Substitutions in a minibinder against an isochorismatase-like protein

The target was an isochorismatase-like domain-containing protein, or possibly one domain of it. Its site combined an acidic helical patch, a stretch with accessible backbone groups, several aromatic side chains and the N-terminus.

Target sequence: MTKKEALLIIDIQNDYFPAGAYPLTNPETAAKNAKLLIEKFRSDGKNIIHIQHISTQVDAGFLLPGTEGANIHEEVAPIPSEKIIIKHSPNSFHETDLLDHLEKEQITDLVVCGMMTQICVDSSVRAAKDYAFNVTLISDACATLDLEFQGQKISAEHVQLSFISALQFFYADVTTTNQFLRQSI

Starting design, a 94-residue minibinder: SSSSSSSTLQEILRRLFSDRNFTPAQPRAIEEIAEEVEEVERRTGSSSSSSELLEAAAEVLREEMAKMGDSDEGRIRKRIRLRFLLALEEERER

The predicted pose of the binder on its target:
């Protein structure tokens, strides 16, 4: 019985980028870091799983079926050997074949990156931990945006810090892209 | 590390627990494994080597996993045991 890692890339899709319908704060940095992780996993012959969110709500305004905005961004473009899983809710396990795929591949450990930090990443990391996977979250390969509550603006930076620190408390080991790649030598 | 065989299995269980590997949904499975470990320690006795104790624990965990079904709860219980098996194998290779 051996440790087996998979890279889980959540929703790095065109609508989150400047020309898209729902642009994030510095999504390019997260995508660049995700690309470095992809290159390492490909080099090691390890499993890579792309999650693609497709909204089923007509009025969602982004990640809509058949649009360029819903396509996976070219920085992290899948290759034929890599799994693509389509989801319709924040939790990547909800009504998808993700759990079945991970079990078939005998995965024990998930390395997680993607978008958005406070919604699909948060939801999926919590679910993965509940399914007893060991989870490593790559903080600088995740992106979010400014939020607002009761008229009060919450900067993307504070959103990032708040959600990642909460996840680090119990649900994931948190590291950066470069720190993860150095530990993998 | 402890000079006691039972202390070795309990130490591995404690490390798994302290690595924040459990959620509110998982404590029952961890308690089950703790009971299985206590039973292994009871059956193998104080005269067994550390290697024999680790192998006996691994056999019990595999047997319990074989009984578990494909419900979400059963799949979680299997996976927690897989992580314990990984820890046992690492300890044996030292």
């Amino acid at each position: 019985m051996t440790k087996k890692e998979a890279l889980l890339i959540i929703d790095i899709q065109n609508d989150y980028f400047p020309a898209g319908a729902y642009p994030l704060t510095n999504p390019e940095t997260a995508a660049k870091n995700a690309k470095l992780l992809i290159e390492k996993f490909r080099s090691d012959g390890k499993n890579i799983i792309h999650i693609q969110h497709i909204s089923t709500q007509v009025d969602a305004g982004f990640l809509l079926p058949g649009t360029e905005g819903a396509n996976i961004h070219e920085e992290v473009a899948p290759i034929p050997s890599e799994k693509i899983i389509i989801k319709h809710s924040p939790n990547s396990f909800h009504e998808t074949d993700l759990l079945d795929h991970l079990e078939k591949e005998q995965i024990t450990d998930l390395v997680v990156c993607g978008m958005m930090t406070q919604i699909c990443v948060d939801s999926s990391v919590r679910a993965a931990k509940d399914y007893a996977f060991n989870v490593t979250l790559i903080s600088d390969a995740c992106a979010t945006l400014d939020l607002e509550f009761q008229g009060q603006k919450i900067s993307a930076e504070h959103v990032q810090l708040s959600f990642i620190s909460a996840l680090q408390f119990f649900y994931a080991d948190v590291t950066t892209t470069n720190q993860f790649l150095r530990q993998s030598i | 590390s402890s000079s006691s065989s039972s202390s070795t299995l309990q130490e591995i269980l404690r490390r798994l627990f302290s690595d924040r590997n459990f959620t509110p949904a998982q404590p029952r499975a961890i308690e089950e494994i703790a009971e299985e470990v206590e039973e292994v320690e009871r059956r193998t006795g104080s005269s067994s080597s550390s290697s024999e104790l680790l192998e006996a624990a691994a056999e019990v965990l595999r047997e319990e996993m074989a009984k578990m079904g494909d419900s979400d709860e059963g799949r979680i219980r299997k996976r927690i045991r897989l992580r314990f098996l990984l820890a046992l194998e690492e300890e044996r290779e030292r």

All structures and outcomes below reflect how a predictive model assessed the interface, and none was measured in a laboratory.

In the starting design, binder helix 4 placed Arg75 and Arg79 at the acidic patch, target Asp100 and Glu103, and Ile76 against target Tyr131. The binder segment from Arg20 to Gln26 met target Lys129, Asp130, Phe169 and Phe170. Each design was built from the best design so far and compared with it.

1. Phe22Tyr, Pro24Glu and Ile76Phe were together predicted to be deleterious. Binder Phe22 had grazed target Lys129 and Phe170, Pro24 had rested on Phe170, and Ile76 on Tyr131. No reliable binding pose emerged. A charge beside one target ring or extra bulk beside the other may have been responsible.

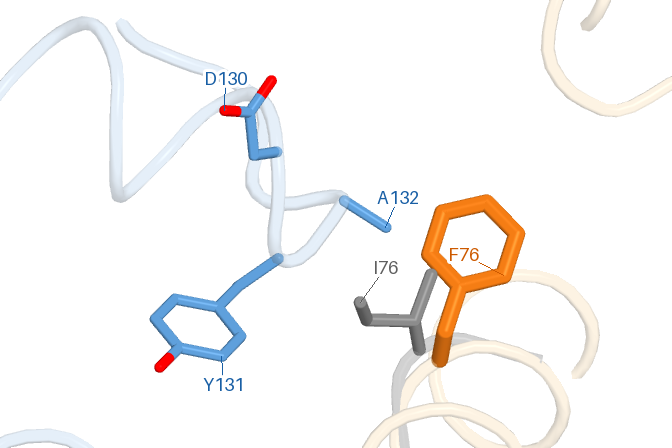
Ile76Phe near target Asp130, Tyr131 and Ala132, with the old side chain gray, the new one orange and target residues blue. Throughout, dashed lines are the polar contacts of just the one model drawn; the text goes by what most predictions agree on, which may be fewer bonds.

2. Glu35Ala and Arg81Leu were disfavored by the calculation. Neither binder residue, in helices 2 and 4 respectively, had touched the target consistently, yet the variant could not be placed with confidence. The contacts did not explain this.

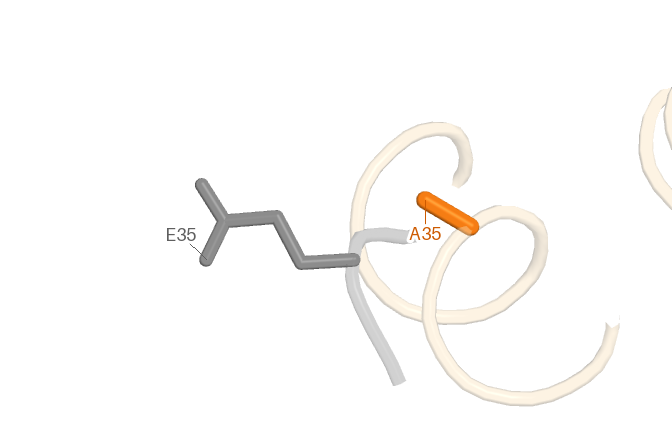
Glu35Ala, overlaid on the earlier design's pose, with no target residue close enough to draw.

3. Ser6Val and Ala56Ile gave a design inferior by the score. These positions in binder helices 1 and 3 had no persistent target partners, so the contacts offered no reason why the pose became uncertain.

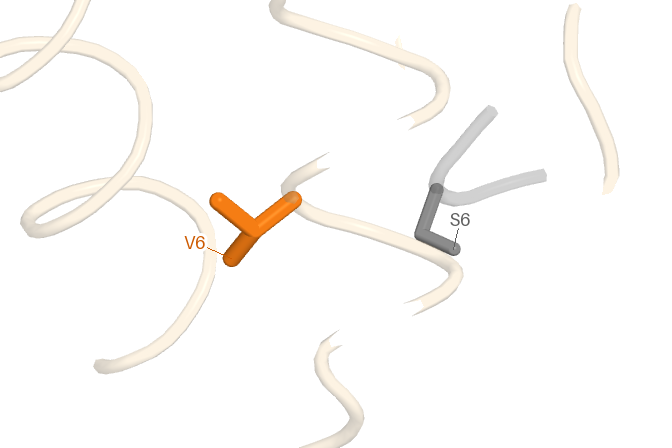
Ser6Val, overlaid on the earlier design's pose, with no target residue in drawing range.

4. With Phe22Tyr, Arg75Glu and Arg79Gln, the modelled interaction got weaker. Binder Arg75 had formed salt bridges with target Asp100 and Glu103, while Arg79 had paired with Glu103 and hydrogen-bonded to the Tyr131 backbone. The variant had no dependable pose. Removing positive charges and facing the patch with a carboxylate plausibly hurt, although the loop substitution at 22 may have contributed.

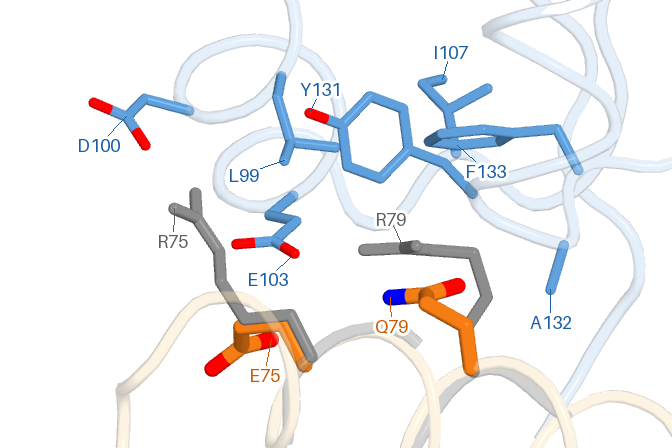
Arg79Gln and Arg75Glu on the earlier pose, near target Asp100, Glu103 and Tyr131.

5. Phe22Leu, Leu82Ile and Arg83Phe were predicted to be neutral and were not kept. Binder Leu22 made no lasting contact, and Ile82 still lay against target Met1. Phe83 gave up the arginine's hydrogen bond to the target Ala132 backbone but packed against Thr108 and Asn134, perhaps in compensation. Binder Thr23 also lost its hold on target Asp130.

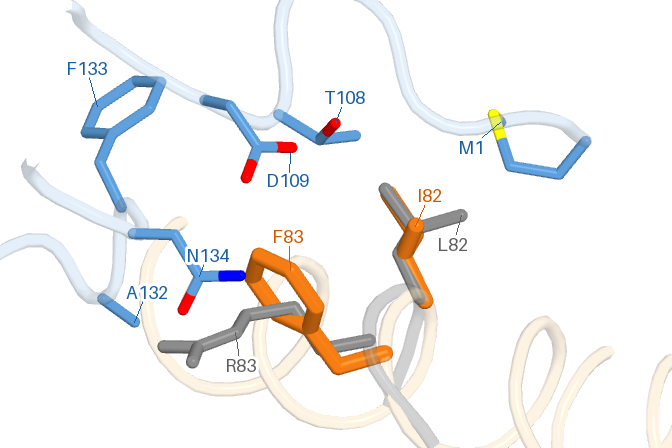
Arg83Phe and Leu82Ile near target Met1, Thr108, Ala132 and Asn134.

6. Pro27Arg, Glu41Ile and Ile80Tyr were predicted to be beneficial, giving a new best design so far. In binder helix 4, Ile80 had scarcely reached target Ala132, whereas the larger tyrosine packed against it. Positions 27 and 41 in helix 2 remained without steady contacts. In the binder loop, Arg20 gained a salt bridge to target Asp173 and Asn21 engaged Phe169 and Phe170, while Thr23 released Asp130. Fuller packing at 80 was a plausible cause, but was not isolated.

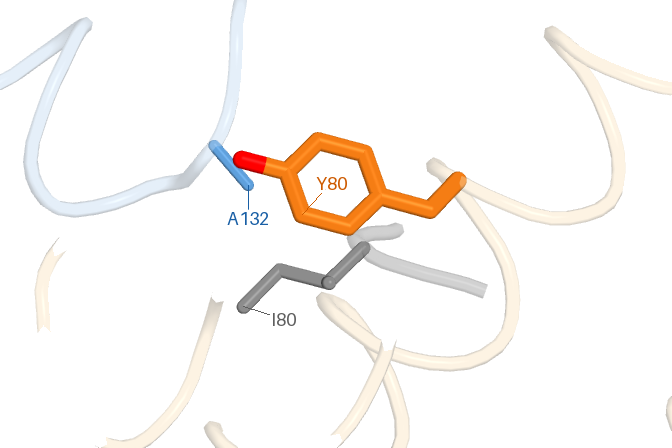
Ile80Tyr beside target Ala132.

7. Arg15Glu, Phe22Leu, Gln26His and Gly74Asp were favored by the calculation, and all were carried forward. His26, in binder helix 2, kept the glutamine's hydrogen bond to the target Lys129 backbone and its contact with Ala132, adding a bond to the Asp130 backbone and packing against Lys129. An imidazole offers both polar atoms and a flat face, which may suit this stretch. Binder Glu15 and Leu16 settled against target Met1, Leu22 only brushed Phe170, and Asp74 had no regular partner. Binder Asp19 gained a salt bridge to target Lys129 as Arg20 lost its bridge to Asp173. No single substitution could be credited.

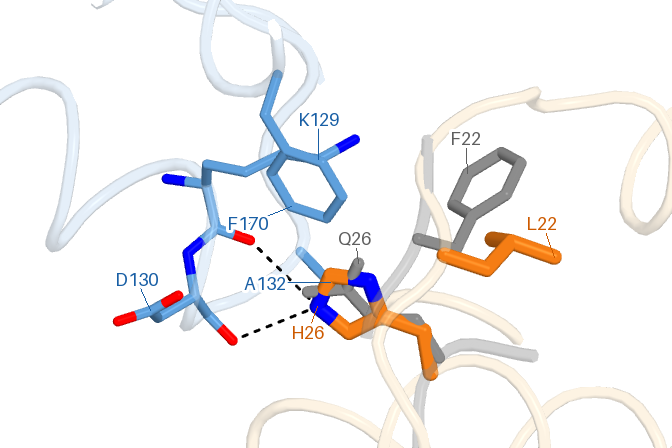
Gln26His and Phe22Leu with target Lys129, Asp130, Ala132 and Phe170.

8. Leu22Ala, Arg75Gln, Ile76Val and Tyr80Asn were predicted to be strongly deleterious. No trustworthy pose remained. A neutral glutamine could not replace the salt bridges of binder Arg75, and the smaller side chains at 76 and 80 probably covered target Tyr131 and Ala132 less well.

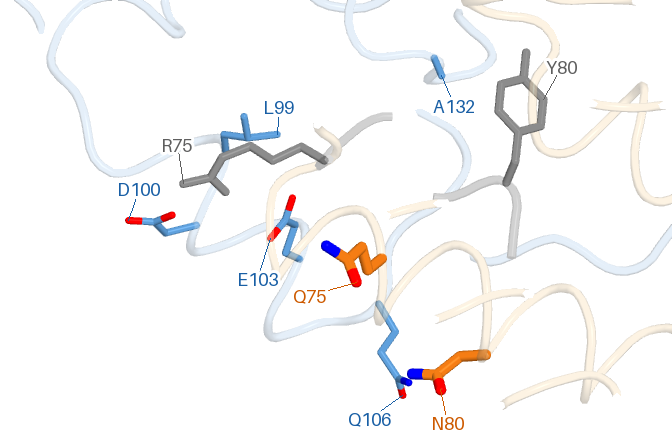
Arg75Gln and Tyr80Asn on the earlier pose, near target Leu99, Asp100, Glu103 and Ala132.

9. Arg79Ile, Tyr80Phe and Arg83Thr made the modelled interaction much weaker. Binder Arg79 had reached target Glu103 and the Tyr131 backbone, and Arg83 had hydrogen-bonded to Asn134 and the Ala132 backbone. The new pose was unresolved, but short, branched side chains seemed unlikely to span those distances. The effect of removing the hydroxyl at 80 could not be separated.

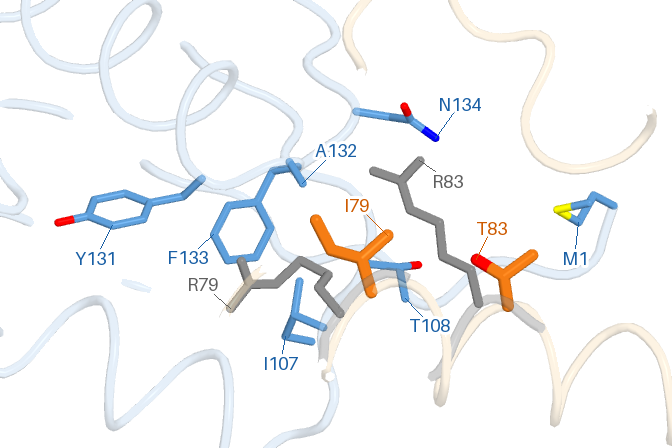
Arg79Ile and Arg83Thr on the earlier pose, near target Thr108, Tyr131, Ala132 and Asn134.

10. The design with Glu15Ile, Asn21Trp and Arg75Tyr was far inferior by the score. Binder Glu15 had touched target Met1, and Asn21 in the loop had hydrogen-bonded to Lys129 and Phe170. The variant could not be positioned reliably. Tryptophan may have crowded the loop, and tyrosine at 75 lacked the charge to pair with the acidic patch.

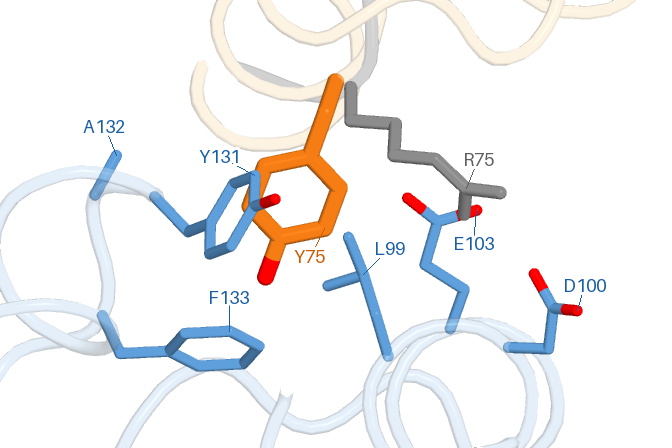
Arg75Tyr on the earlier pose, near target Leu99, Asp100, Glu103 and Tyr131.

11. Glu15Asp, Tyr80Gln and Glu90Asp were strongly disfavored by the calculation. Binder Glu15 had lain against target Met1, Tyr80 against Ala132, and Glu90 in helix 4 had hydrogen-bonded to Thr2. The resulting pose was uncertain. Since charge was conserved, shorter reach or the loss of the aromatic ring was a likelier cause.

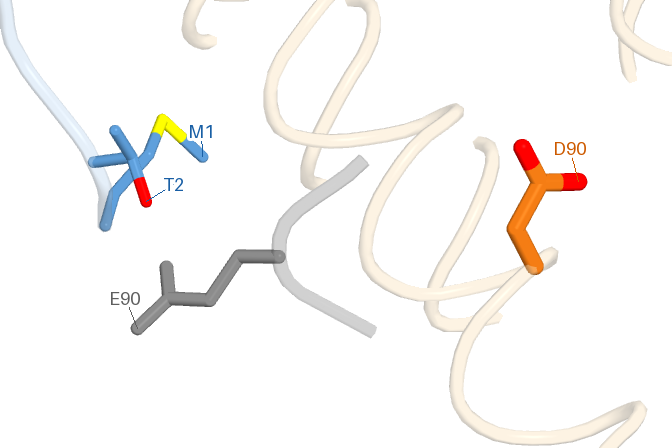
Glu90Asp on the earlier pose, with target Met1 and Thr2.

12. Asp70Lys, Arg83Glu and Leu86Asn left the modelled interaction about unchanged and were not retained. Binder Asp70, in a loop, had sat near the like-charged target Glu103, whereas Lys70 formed a salt bridge with Asp100. Conversely, Glu83 came close to target Asp109 and lost the bond to the Ala132 backbone, while Asn86 maintained contact with Thr2. Binder Glu15 and Leu16 left target Met1, and Asp19 lost its salt bridge. Gains and losses may have cancelled.

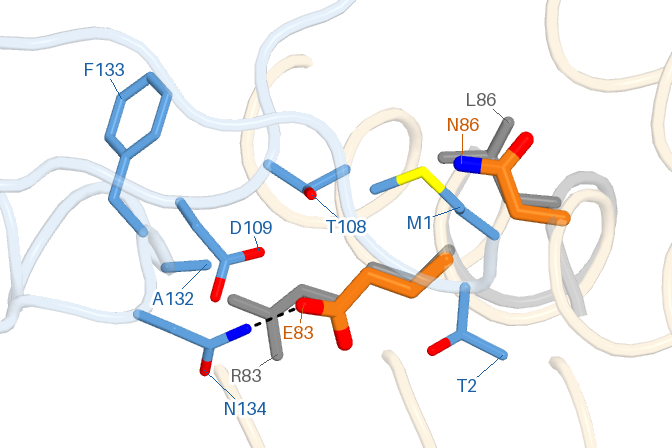
Arg83Glu and Leu86Asn near target Thr2, Thr108, Asp109 and Asn134.

13. Leu16Val, Leu22Ile, Arg75Lys and Arg83Gln were predicted to be highly deleterious. Binder Val16 and Ile22 kept their predecessors' contacts. Lys75 still touched target Leu99 but no longer paired with Asp100 or Glu103, suggesting that positive charge alone could not replace arginine's broad guanidinium group. Gln83 lost the hydrogen bond to target Asn134, and binder Glu15, Asn21 and His26 also shed contacts, so the cause may have been shared.

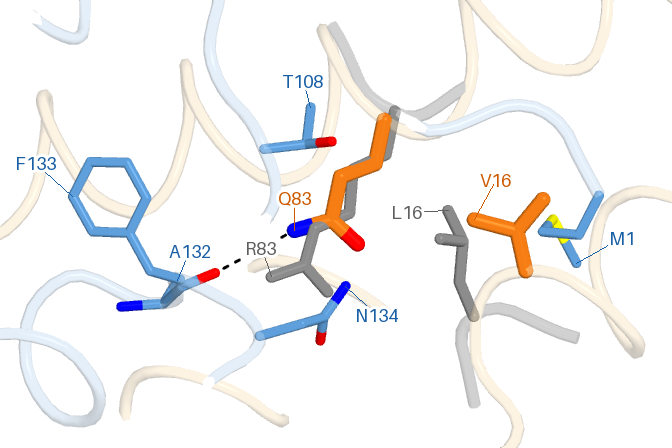
Arg83Gln and Leu16Val near target Met1, Thr108, Ala132 and Asn134.

14. With Leu16Phe and Ile76Leu, the modelled interaction got far weaker. Binder Leu16 had rested on target Met1, and Ile76 on Tyr131 and Ala132. No credible pose was found. Both replacements were hydrophobic, which pointed to a mismatch of size or shape at one or both positions.

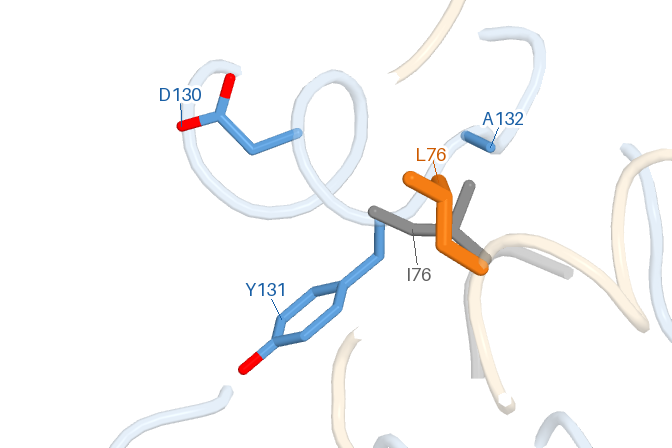
Ile76Leu on the earlier pose, with target Asp130, Tyr131 and Ala132.

15. Gln10Arg and Asp70Lys were superior by the score and gave the new best design so far. Position 10 in binder helix 1 had no stable target contact before or after. Lys70 again exchanged a like-charge approach to target Glu103 for a salt bridge with Asp100, now with binder Arg83 and Leu86 intact. This charge reversal was the likelier explanation, although a contribution from Arg10 could not be excluded.

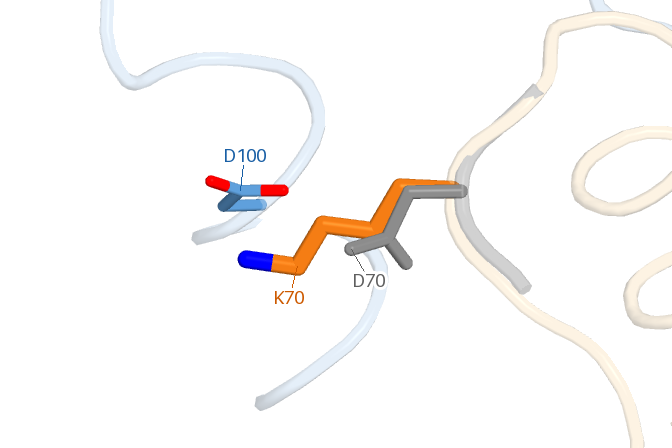
Asp70Lys beside target Asp100.

16. Ser46Ala, Ser50Glu and Arg92Leu were predicted to be neutral and were not adopted. Consistent with this, these binder positions, in a loop, helix 3 and helix 4 respectively, had no sustained contact with the target in either design.

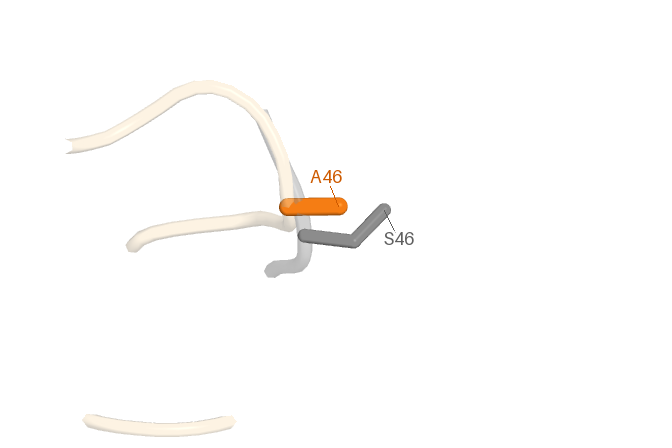
Ser46Ala, with no target residue near enough to draw.

Design 15 was the best overall and far superior to the start by the score, with a confidently predicted interface. It carried Gln10Arg, Arg15Glu, Phe22Leu, Gln26His, Pro27Arg, Glu41Ile, Asp70Lys, Gly74Asp and Ile80Tyr.

Final sequence: SSSSSSSTLREILRELFSDRNLTPAHRRAIEEIAEEVEEVIRRTGSSSSSSELLEAAAEVLREEMAKMGKSDEDRIRKRYRLRFLLALEEERER

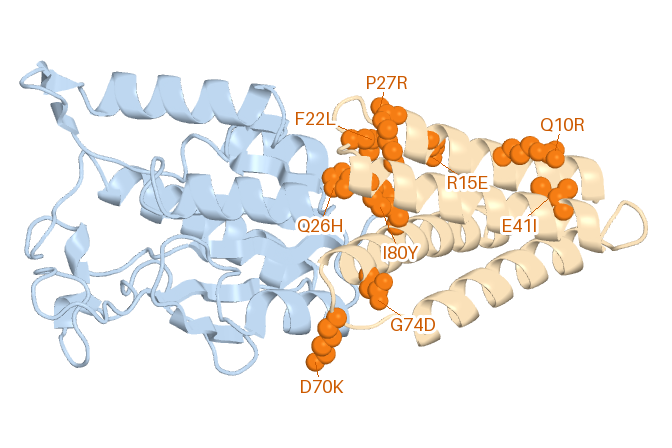
The whole final complex, with the target pale blue, the binder pale orange and side chains that differ from the start as orange spheres.

The predictions favored a binder that met target Asp100 and Glu103 with positive side chains: arginine at 75 and 79, supported by lysine at 70 and 78. They also favored close packing over target Tyr131 and Ala132 by binder Ile76 and Tyr80, and hydrogen bonds to the target backbone from Asn21, His26, Arg79 and Arg83. At the edges, binder Asp19 paired with target Lys129, while Glu15, Leu16 and Glu90 held the target's N-terminus. Position 83 appeared more tolerant, since phenylalanine and glutamate each occurred there in a neutral design.

Because substitutions always came in groups, these preferences remained inferences. Within that limit, the predictions argued against acidic residues facing the acidic patch, against shortening the polar side chains that reached the target, and against replacing binder Arg75, Ile76, Arg79 or Tyr80, even with close relatives such as lysine at 75 or leucine at 76.